Fitting a minibinder to a bacterial putative pre-16S rRNA nuclease

This site on a bacterial putative pre-16S rRNA nuclease poses a mixed chemical problem. Leucine, methionine and tryptophan side chains lie among polar residues and exposed backbone. A binder has to cover the greasy parts while compensating any polar groups it takes away from water.

The target sequence is: MPDPGNRRLLAFDFGTRRIGVASGQEMLGTGQPLAMLPARDGIPDWQQIEALLADWQPDIVLVGLPLNMDDTENEMCARARKFGKRLHGRYHVTVEMVDERLTSYEAKGEVMAGGGSRDFGRHGVDDRAAVLILETWCREQAG

The starting binder, a helical protein of 65 residues, is: MSPEFQRIVDEFKAIQREEHPALSRLERLLAEVQKYKGNKEYHEQYSFISKALEHQIKQAIARMQ

The two are predicted to dock like this:
């Protein structure tokens, strides 16, 4: 059993066409973006998922839950929960859903401060969404 | 956490906010964190940071091609 606060993390920003992935470490309180995986109607290449799990060996897997602002669930929430169940069923990993509403202000702030006028490539928010999910979870554990 | 290791963690966090961190910056930070190899207090953070930087270095090299 890993020490409290010492868990290895893999976070997924679920989407029906793309799934963002980040790895992290609980004590560090952050991580890195790893990949943007293509998906067809929410179904990724499971070999890519398996390779990431084998390489990073997370103690817990995090999946973003895009709740409505009134705390109700929508169709994307149902799909994200299904994705989490598939991860658990296929790989026997511990999965927790993370409320994505708490991540959006920080993502927008970082893009405005550092990314908006320096748009040399793709959207910075897309690459960091899974990292923000991971960081949100870490903050909830600390507090 | 020692002030020197905290600086490494802070720089690592800053790098993760960048879309395409420079190869030289990644390599410099990896060299700094390697000084903590075998350090029992920071073992888990060292292991994650070094592995993450190695991965990011590979990505940076791939972008240059």
């Amino acid at each position: 059993m890993p020490d409290p606060g010492n868990r290895r993390l893999l976070a997924f920003d679920f989407g029906t066409r793309r799934i963002g992935v980040a790895s992290g470490q609980e004590m560090l309180g952050t991580g890195q973006p790893l990949a943007m995986l293509p998906a067809r109607d929410g179904i990724p290449d499971w070999q890519q998922i398996e390779a990431l799990l084998a390489d990073w060996q997370p103690d817990i897997v995090l999946v973003g839950l895009p709740l409505n602002m009134d705390d109700t669930e929508n169709e994307m929430c149902a799909r994200a929960r299904k994705f989490g169940k598939r991860l658990h069923g296929r790989y026997h990993v511990t999965v927790e859903m993370v409320d994505e509403r708490l991540t959006s202000y920080e993502a927008k702030g970082e893009v405005m401060a550092g990314g908006g006028s320096r748009d040399f490539g793709r959207h910075g928010v897309d690459d960091r969404a899974a990292v923000l999910i991971l960081e949100t979870w870490c903050r909830e554990q600390a507090g | 956490m020692s002030p020197e290791f905290q600086r490494i963690v802070d720089e690592f966090k800053a790098i993760q906010r960048e879309e395409h961190p420079a190869l030289s910056r990644l390599e410099r930070l990896l060299a700094e964190v390697q000084k903590y190899k075998g350090n029992k207090e920071y073992h888990e953070q060292y292991s994650f940071i070094s592995k993450a930087l190695e991965h990011q270095i590979k990505q940076a090299i791939a972008r240059m091609q």

All structures and outcomes here are computational predictions, untested by experiment. Each mutant is compared with the parent sequence, the best design so far, and its substitutions carry forward only if it becomes the new parent.

1. The first mutant combines S47E and A52V in the binder's third helix. S47 has no stable partner, while A52 rests on target Q32. The mutant is a poorer predicted binder. Valine reaches target W56, but binder H55 loses target L34 and binder F48 loses target G31, so the added bulk may shift the helix.

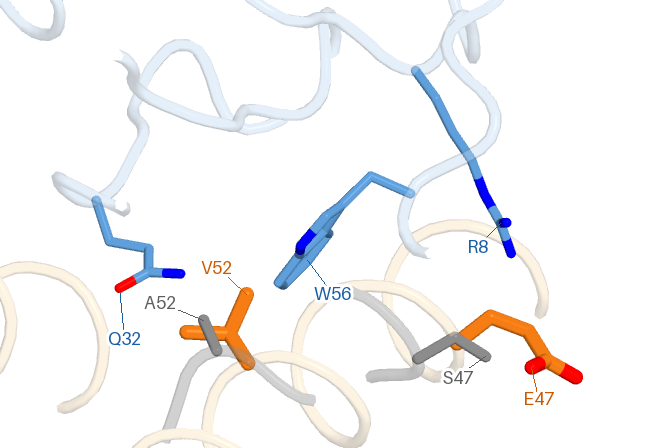
A52V and S47E near target R8, Q32 and W56, with old side chains gray, new ones orange and target residues blue. Each close-up shows one of several predicted models, with close polar atoms joined by dashes; the text follows the consensus of the predictions, so the two can differ.

2. Next come E4D, Q45R and F48H. E4 makes no steady contact, Q45 lies against target M27 and L28, and F48 covers target S23, G24, Q25, L28, G31 and W56. Predicted binding is far weaker, and the binder cannot be placed reliably. The two interface substitutions are the likelier causes.

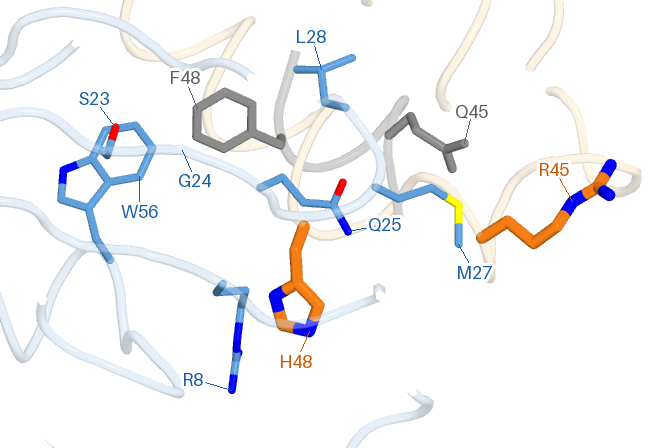
F48H and Q45R overlaid on the parent's pose, with target R8, S23, G24, Q25, M27, L28 and W56.

3. V9R replaces a first-helix valine that touches target L28, and E19T a loop residue that grazes target H123 and G124. The pair is predicted to diminish binding greatly. No dependable arrangement emerges, plausibly because charged arginine is a poor partner for leucine.

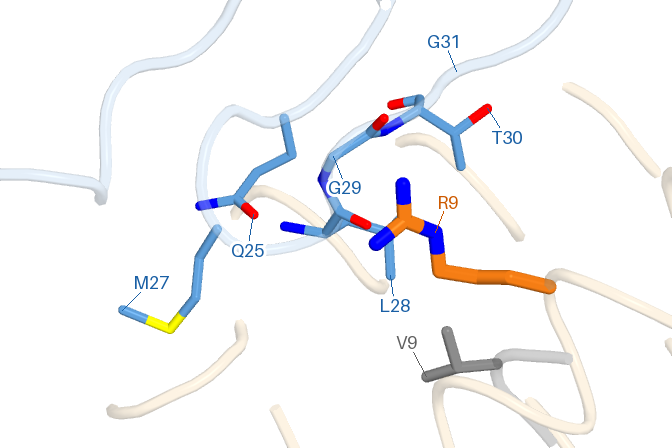
V9R overlaid on the parent's pose, near target M27, L28 and T30.

4. Q45R and F48H return, altering the side chains around target L28, now with E18M at a loop position lacking steady contacts. This is a far poorer predicted binder, again without a settled placement. The repetition implicates the shared pair without separating its members.

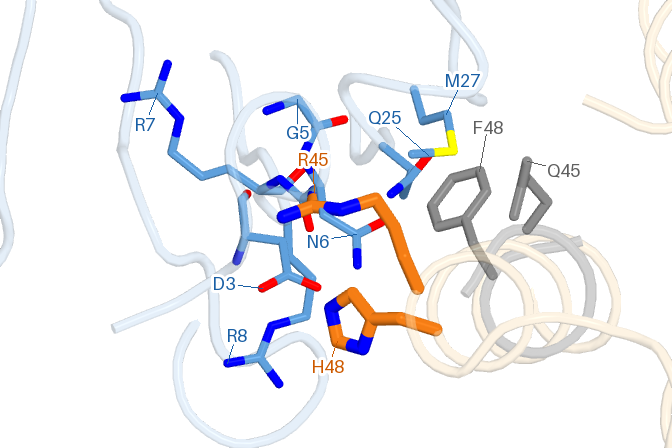
F48H and Q45R superimposed on the parent's pose, near target N6, R8, Q25 and M27.

5. E44D shortens the side chain touching target N6, and A52L enlarges the one touching target Q32. The mutant is predicted to bind much more weakly. Both contacts persist and leucine reaches target W56, but binder Q16, Q45 and F48 lose contact with target Q32, L28 and G31, respectively. Leucine may wedge the surfaces apart.

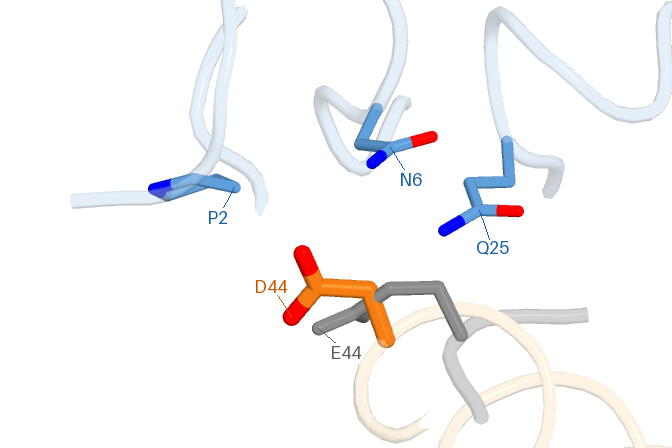
E44D beside target P2, N6 and Q25.

6. E44H, F48H and Q56L all fall in the third helix. E44 touches target N6, F48 spans the patch around target G24, and Q56 only brushes target Q32. Together they are predicted to boost binding greatly, and this becomes the parent sequence. H44 keeps target N6, H48 covers target S23, G24, Q25 and L28, and L56 settles against target Q32. Binder Q16 now hydrogen-bonds to target T30, Q32 and the G31 backbone. Smaller, more polar histidine may suit the strand at target S23 to Q25, though no substitution can be credited alone. Its acceptance here points toward Q45R as the problem in mutants 2 and 4.

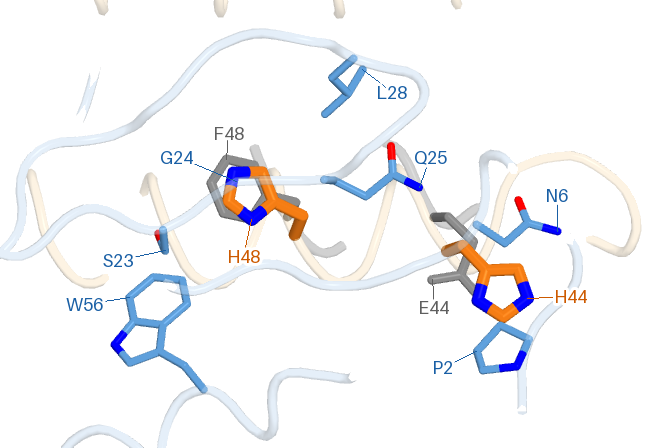
F48H and E44H with target N6, S23, G24, Q25, L28 and W56.

7. A52V and H55F change the residues resting on target Q32 and L34, respectively. The result is a better predicted binder and becomes the parent sequence. Each new side chain keeps its partner and also reaches target W56, probably forming a continuous hydrophobic patch. A52V also appears in mutant 1, so its value may depend on its neighbors.

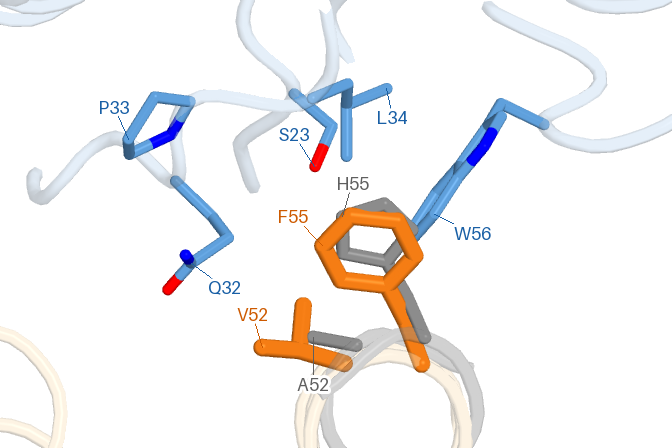
H55F and A52V with target S23, Q32, P33, L34 and W56.

8. This mutant carries Q16N, H48Q and L56F. Q16 hydrogen-bonds to target T30, G31 and Q32, H48 covers the strand around target G24, and L56 touches target Q32. Predicted binding falls sharply. Q48 hydrogen-bonds to target S23 and Q32, and F56 keeps the old contact. N16 gains a backbone hydrogen bond with target R128, but of the original bonds retains only that to T30. Asparagine may be too short to complete the network.

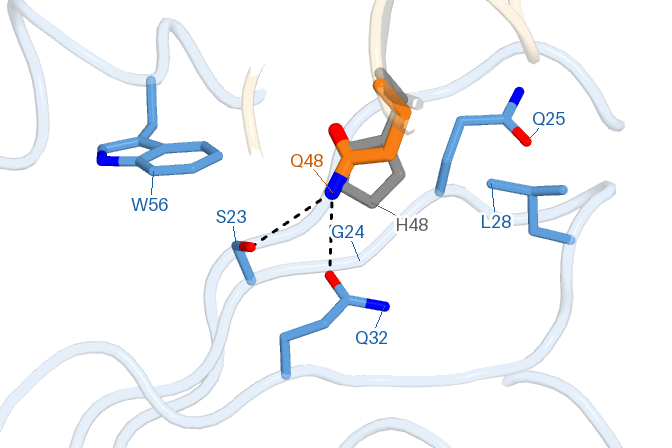
H48Q among target S23, G24, Q25, L28, Q32 and W56.

9. E18I, V52A and L56Y come together. E18 has no regular partner, V52 touches target Q32 and W56, and L56 also meets Q32. The mutant is predicted to bind more weakly. Tyrosine stays on target Q32, but alanine only skims valine's partners, suggesting that it leaves a gap.

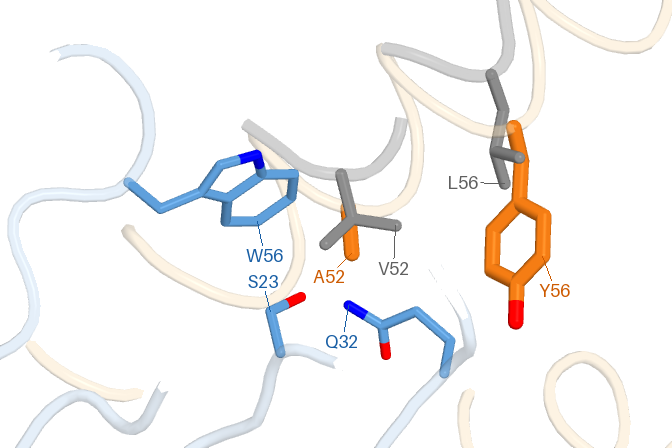
V52A and L56Y beside target S23, Q32 and W56.

10. V52A, at the contact with target Q32 and W56, now joins K13F and E18A. K13 touches target T30 and hydrogen-bonds to the target's L28 backbone, while E18 is free. The combination is predicted to diminish binding. F13 keeps target T30 but loses the bond, A52 loses target W56, and binder K51 loses its salt bridge to target D55. Any of these losses could contribute.

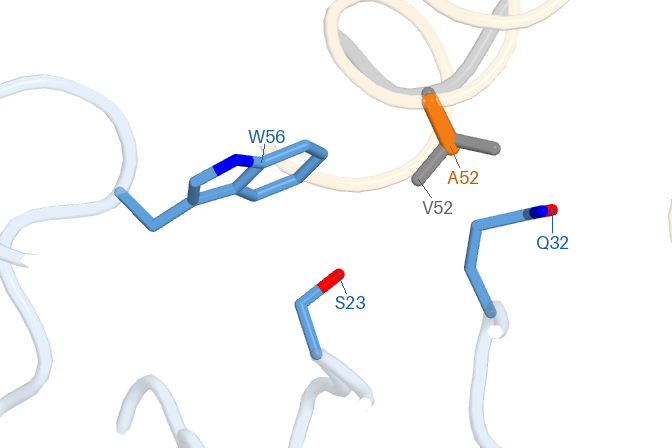
V52A with target S23, Q32 and W56.

11. K13L, R17E and F55R alter the lysine bonded to target L28, an arginine without steady contacts, and the ring on target L34 and W56. A poorer predicted binder results. R55 hydrogen-bonds to the backbone of target P33 and L34 but leaves W56, and L13 loses lysine's bond. The new polar contacts apparently do not repay these losses.

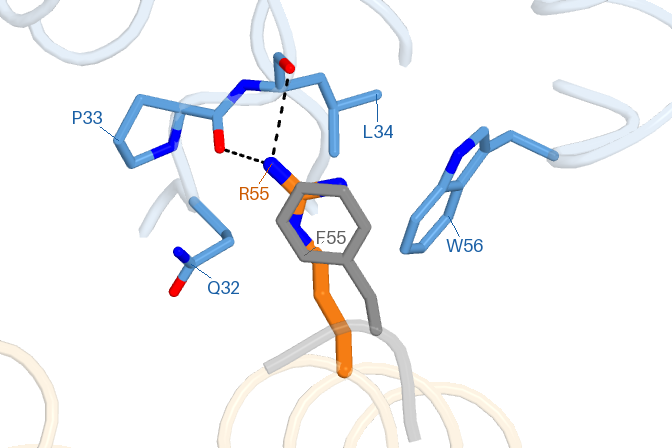
F55R near target Q32, P33, L34 and W56.

12. H48Y, V52S and F55L change successive helical turns facing target S23 to Q25, Q32, L34 and W56. Binding is predicted to weaken. Y48 hydrogen-bonds to target S23 and G24, and S52 to target Q32. However, L55 loses target L34, and binder Q16 loses its bonds to target G31 and Q32. Hydrogen bonds gained in one place may come at the expense of others.

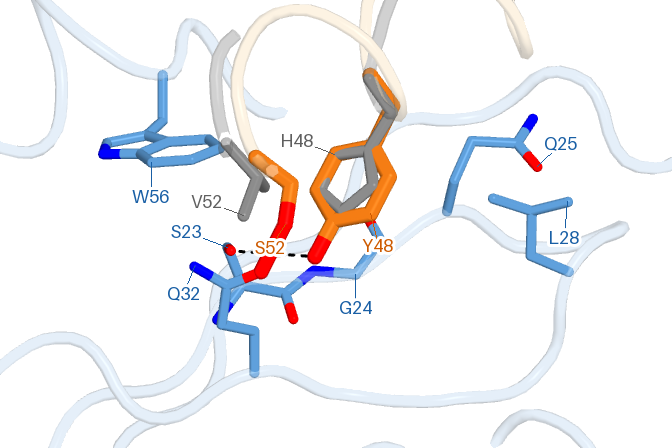
H48Y and V52S with target S23, G24, Q25, L28, Q32 and W56.

13. R17M and E18V change residues without lasting contacts, while F55N replaces the ring on target L34 and W56. This mutant is a poorer predicted binder. M17 grazes target E110 and R128, N55 only brushes target W56, and binder L56 leaves target Q32. Reduced hydrophobic coverage is the likely cost.

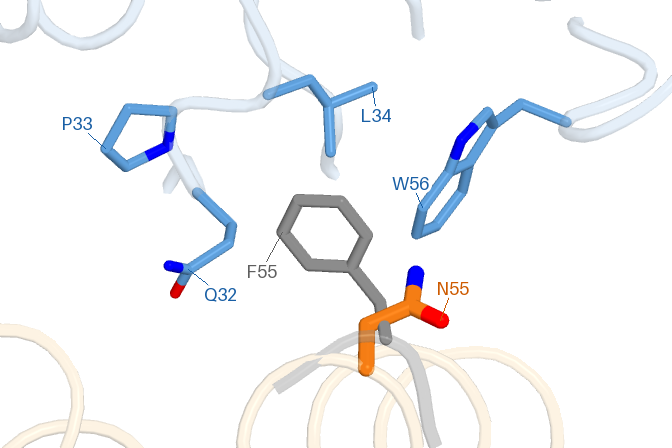
F55N beside target Q32, P33, L34 and W56.

14. Next are F12M, R17T and K51I. F12 lightly touches target L28 and T30, and R17 is free. K51 lies against target D55 and W56, forming a salt bridge and a hydrogen bond to the backbone of D55. The mutant is predicted to bind far more weakly. M12 keeps its light contacts, but I51 retains only target W56, suggesting that lysine's charged tip matters.

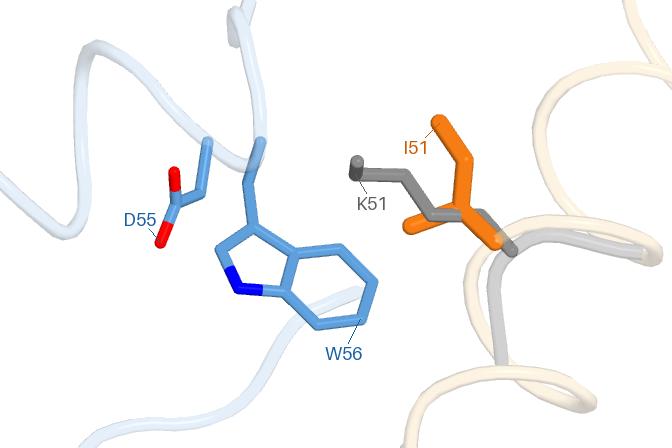
K51I with target D55 and W56.

15. F12L changes the ring that skims target L28 and T30, and Q16H the glutamine bonded to target T30, G31 and Q32. They are predicted to diminish binding substantially. L12 only grazes target L28, H16 touches target G31 and Q32 without hydrogen bonds, and binder K13 loses its bond too. A rigid ring probably cannot reproduce the geometry of glutamine's amide.

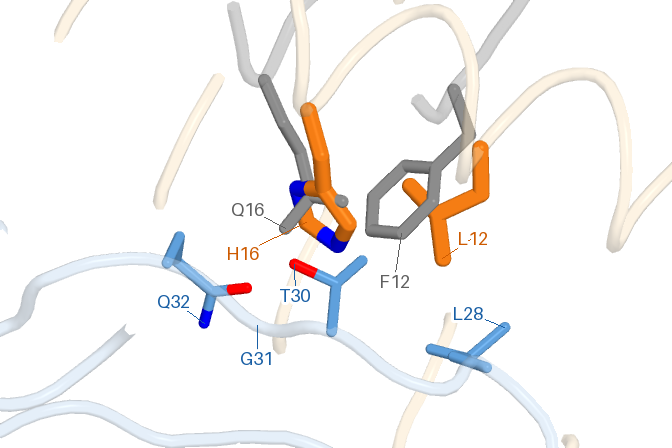
Q16H and F12L near target L28, T30, G31 and Q32.

16. H48L replaces the histidine over target S23 to Q25, and K51W the lysine paired with target D55. The result is a far poorer predicted binder with no reliable placement. There are no new contacts to interpret, but hydrophobic side chains plausibly leave these polar groups unsatisfied.

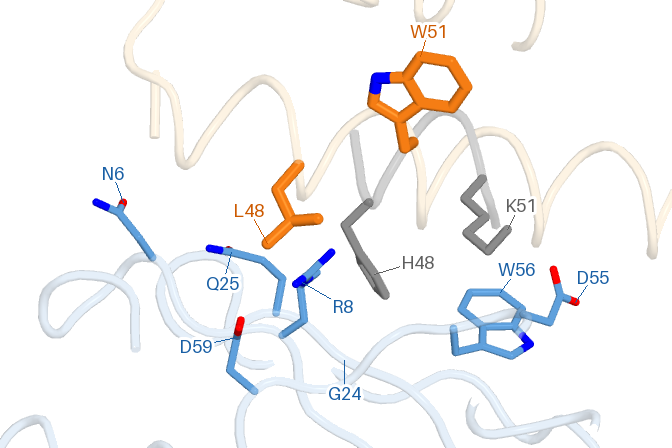
H48L and K51W overlaid on the parent's pose, near target G24, Q25, D55 and W56.

17. E18I and E19W alter loop residues without steady partners in the parent, and H48K alters the ring over target S23 to Q25 and L28. Predicted binding is much weaker, and the binder's position is uncertain. Lysine may fit the patch poorly or bring positive charge too near target R7 and R8.

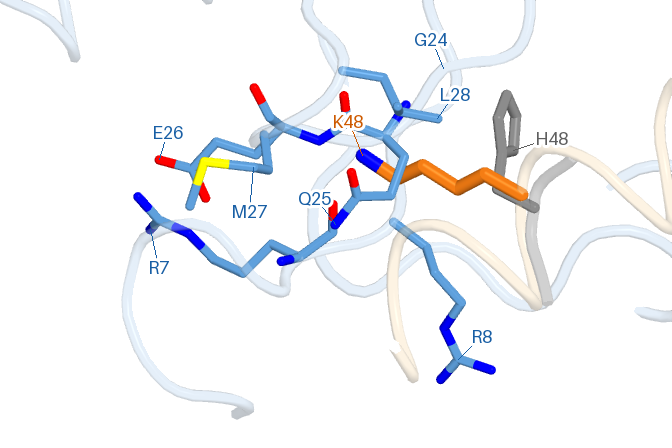
H48K superimposed on the parent's pose, near target R7, R8, G24, Q25 and L28.

The best design is mutant 7, which carries E44H, F48H, A52V, H55F and Q56L. It has a confidently modelled interface and is predicted to bind far more tightly than the starting binder. Its sequence is: MSPEFQRIVDEFKAIQREEHPALSRLERLLAEVQKYKGNKEYHHQYSHISKVLEFLIKQAIARMQ

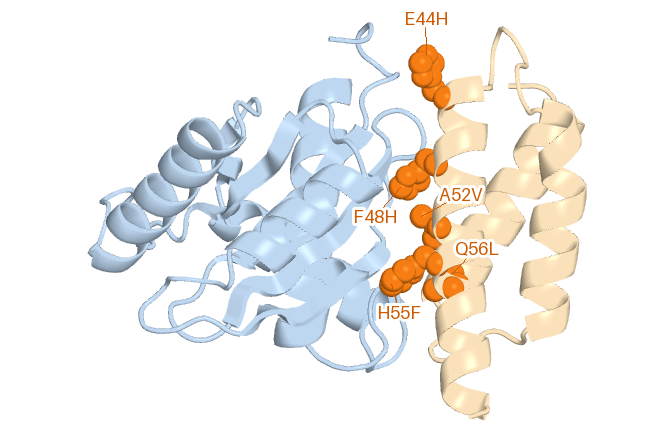
The final complex, with the target pale blue, the binder pale orange and the substituted side chains as orange spheres.

For this target, the predictions favor hydrophobic cover bordered by well-placed polar groups, although every mutant combines substitutions, so individual preferences remain inferences. Binder V52, F55 and L56 supply nonpolar surface over target Q32, L34 and W56, while binder V9 and I49 meet target L28. Histidine is favored at binder position 48, over target S23 to Q25, alongside H44 against target N6 and an uncharged Q45 against target M27 and L28. The polar anchors are a glutamine at binder position 16, bonding to target T30, G31 and Q32, and lysines at 13 and 51, reaching the target's L28 backbone and D55.

The predictions argue against arginine at binder position 9 or 45, leucine or lysine at 48, shrinking or polarizing the V52 and F55 pair, and replacing the polar anchors, even when new hydrogen bonds appear elsewhere.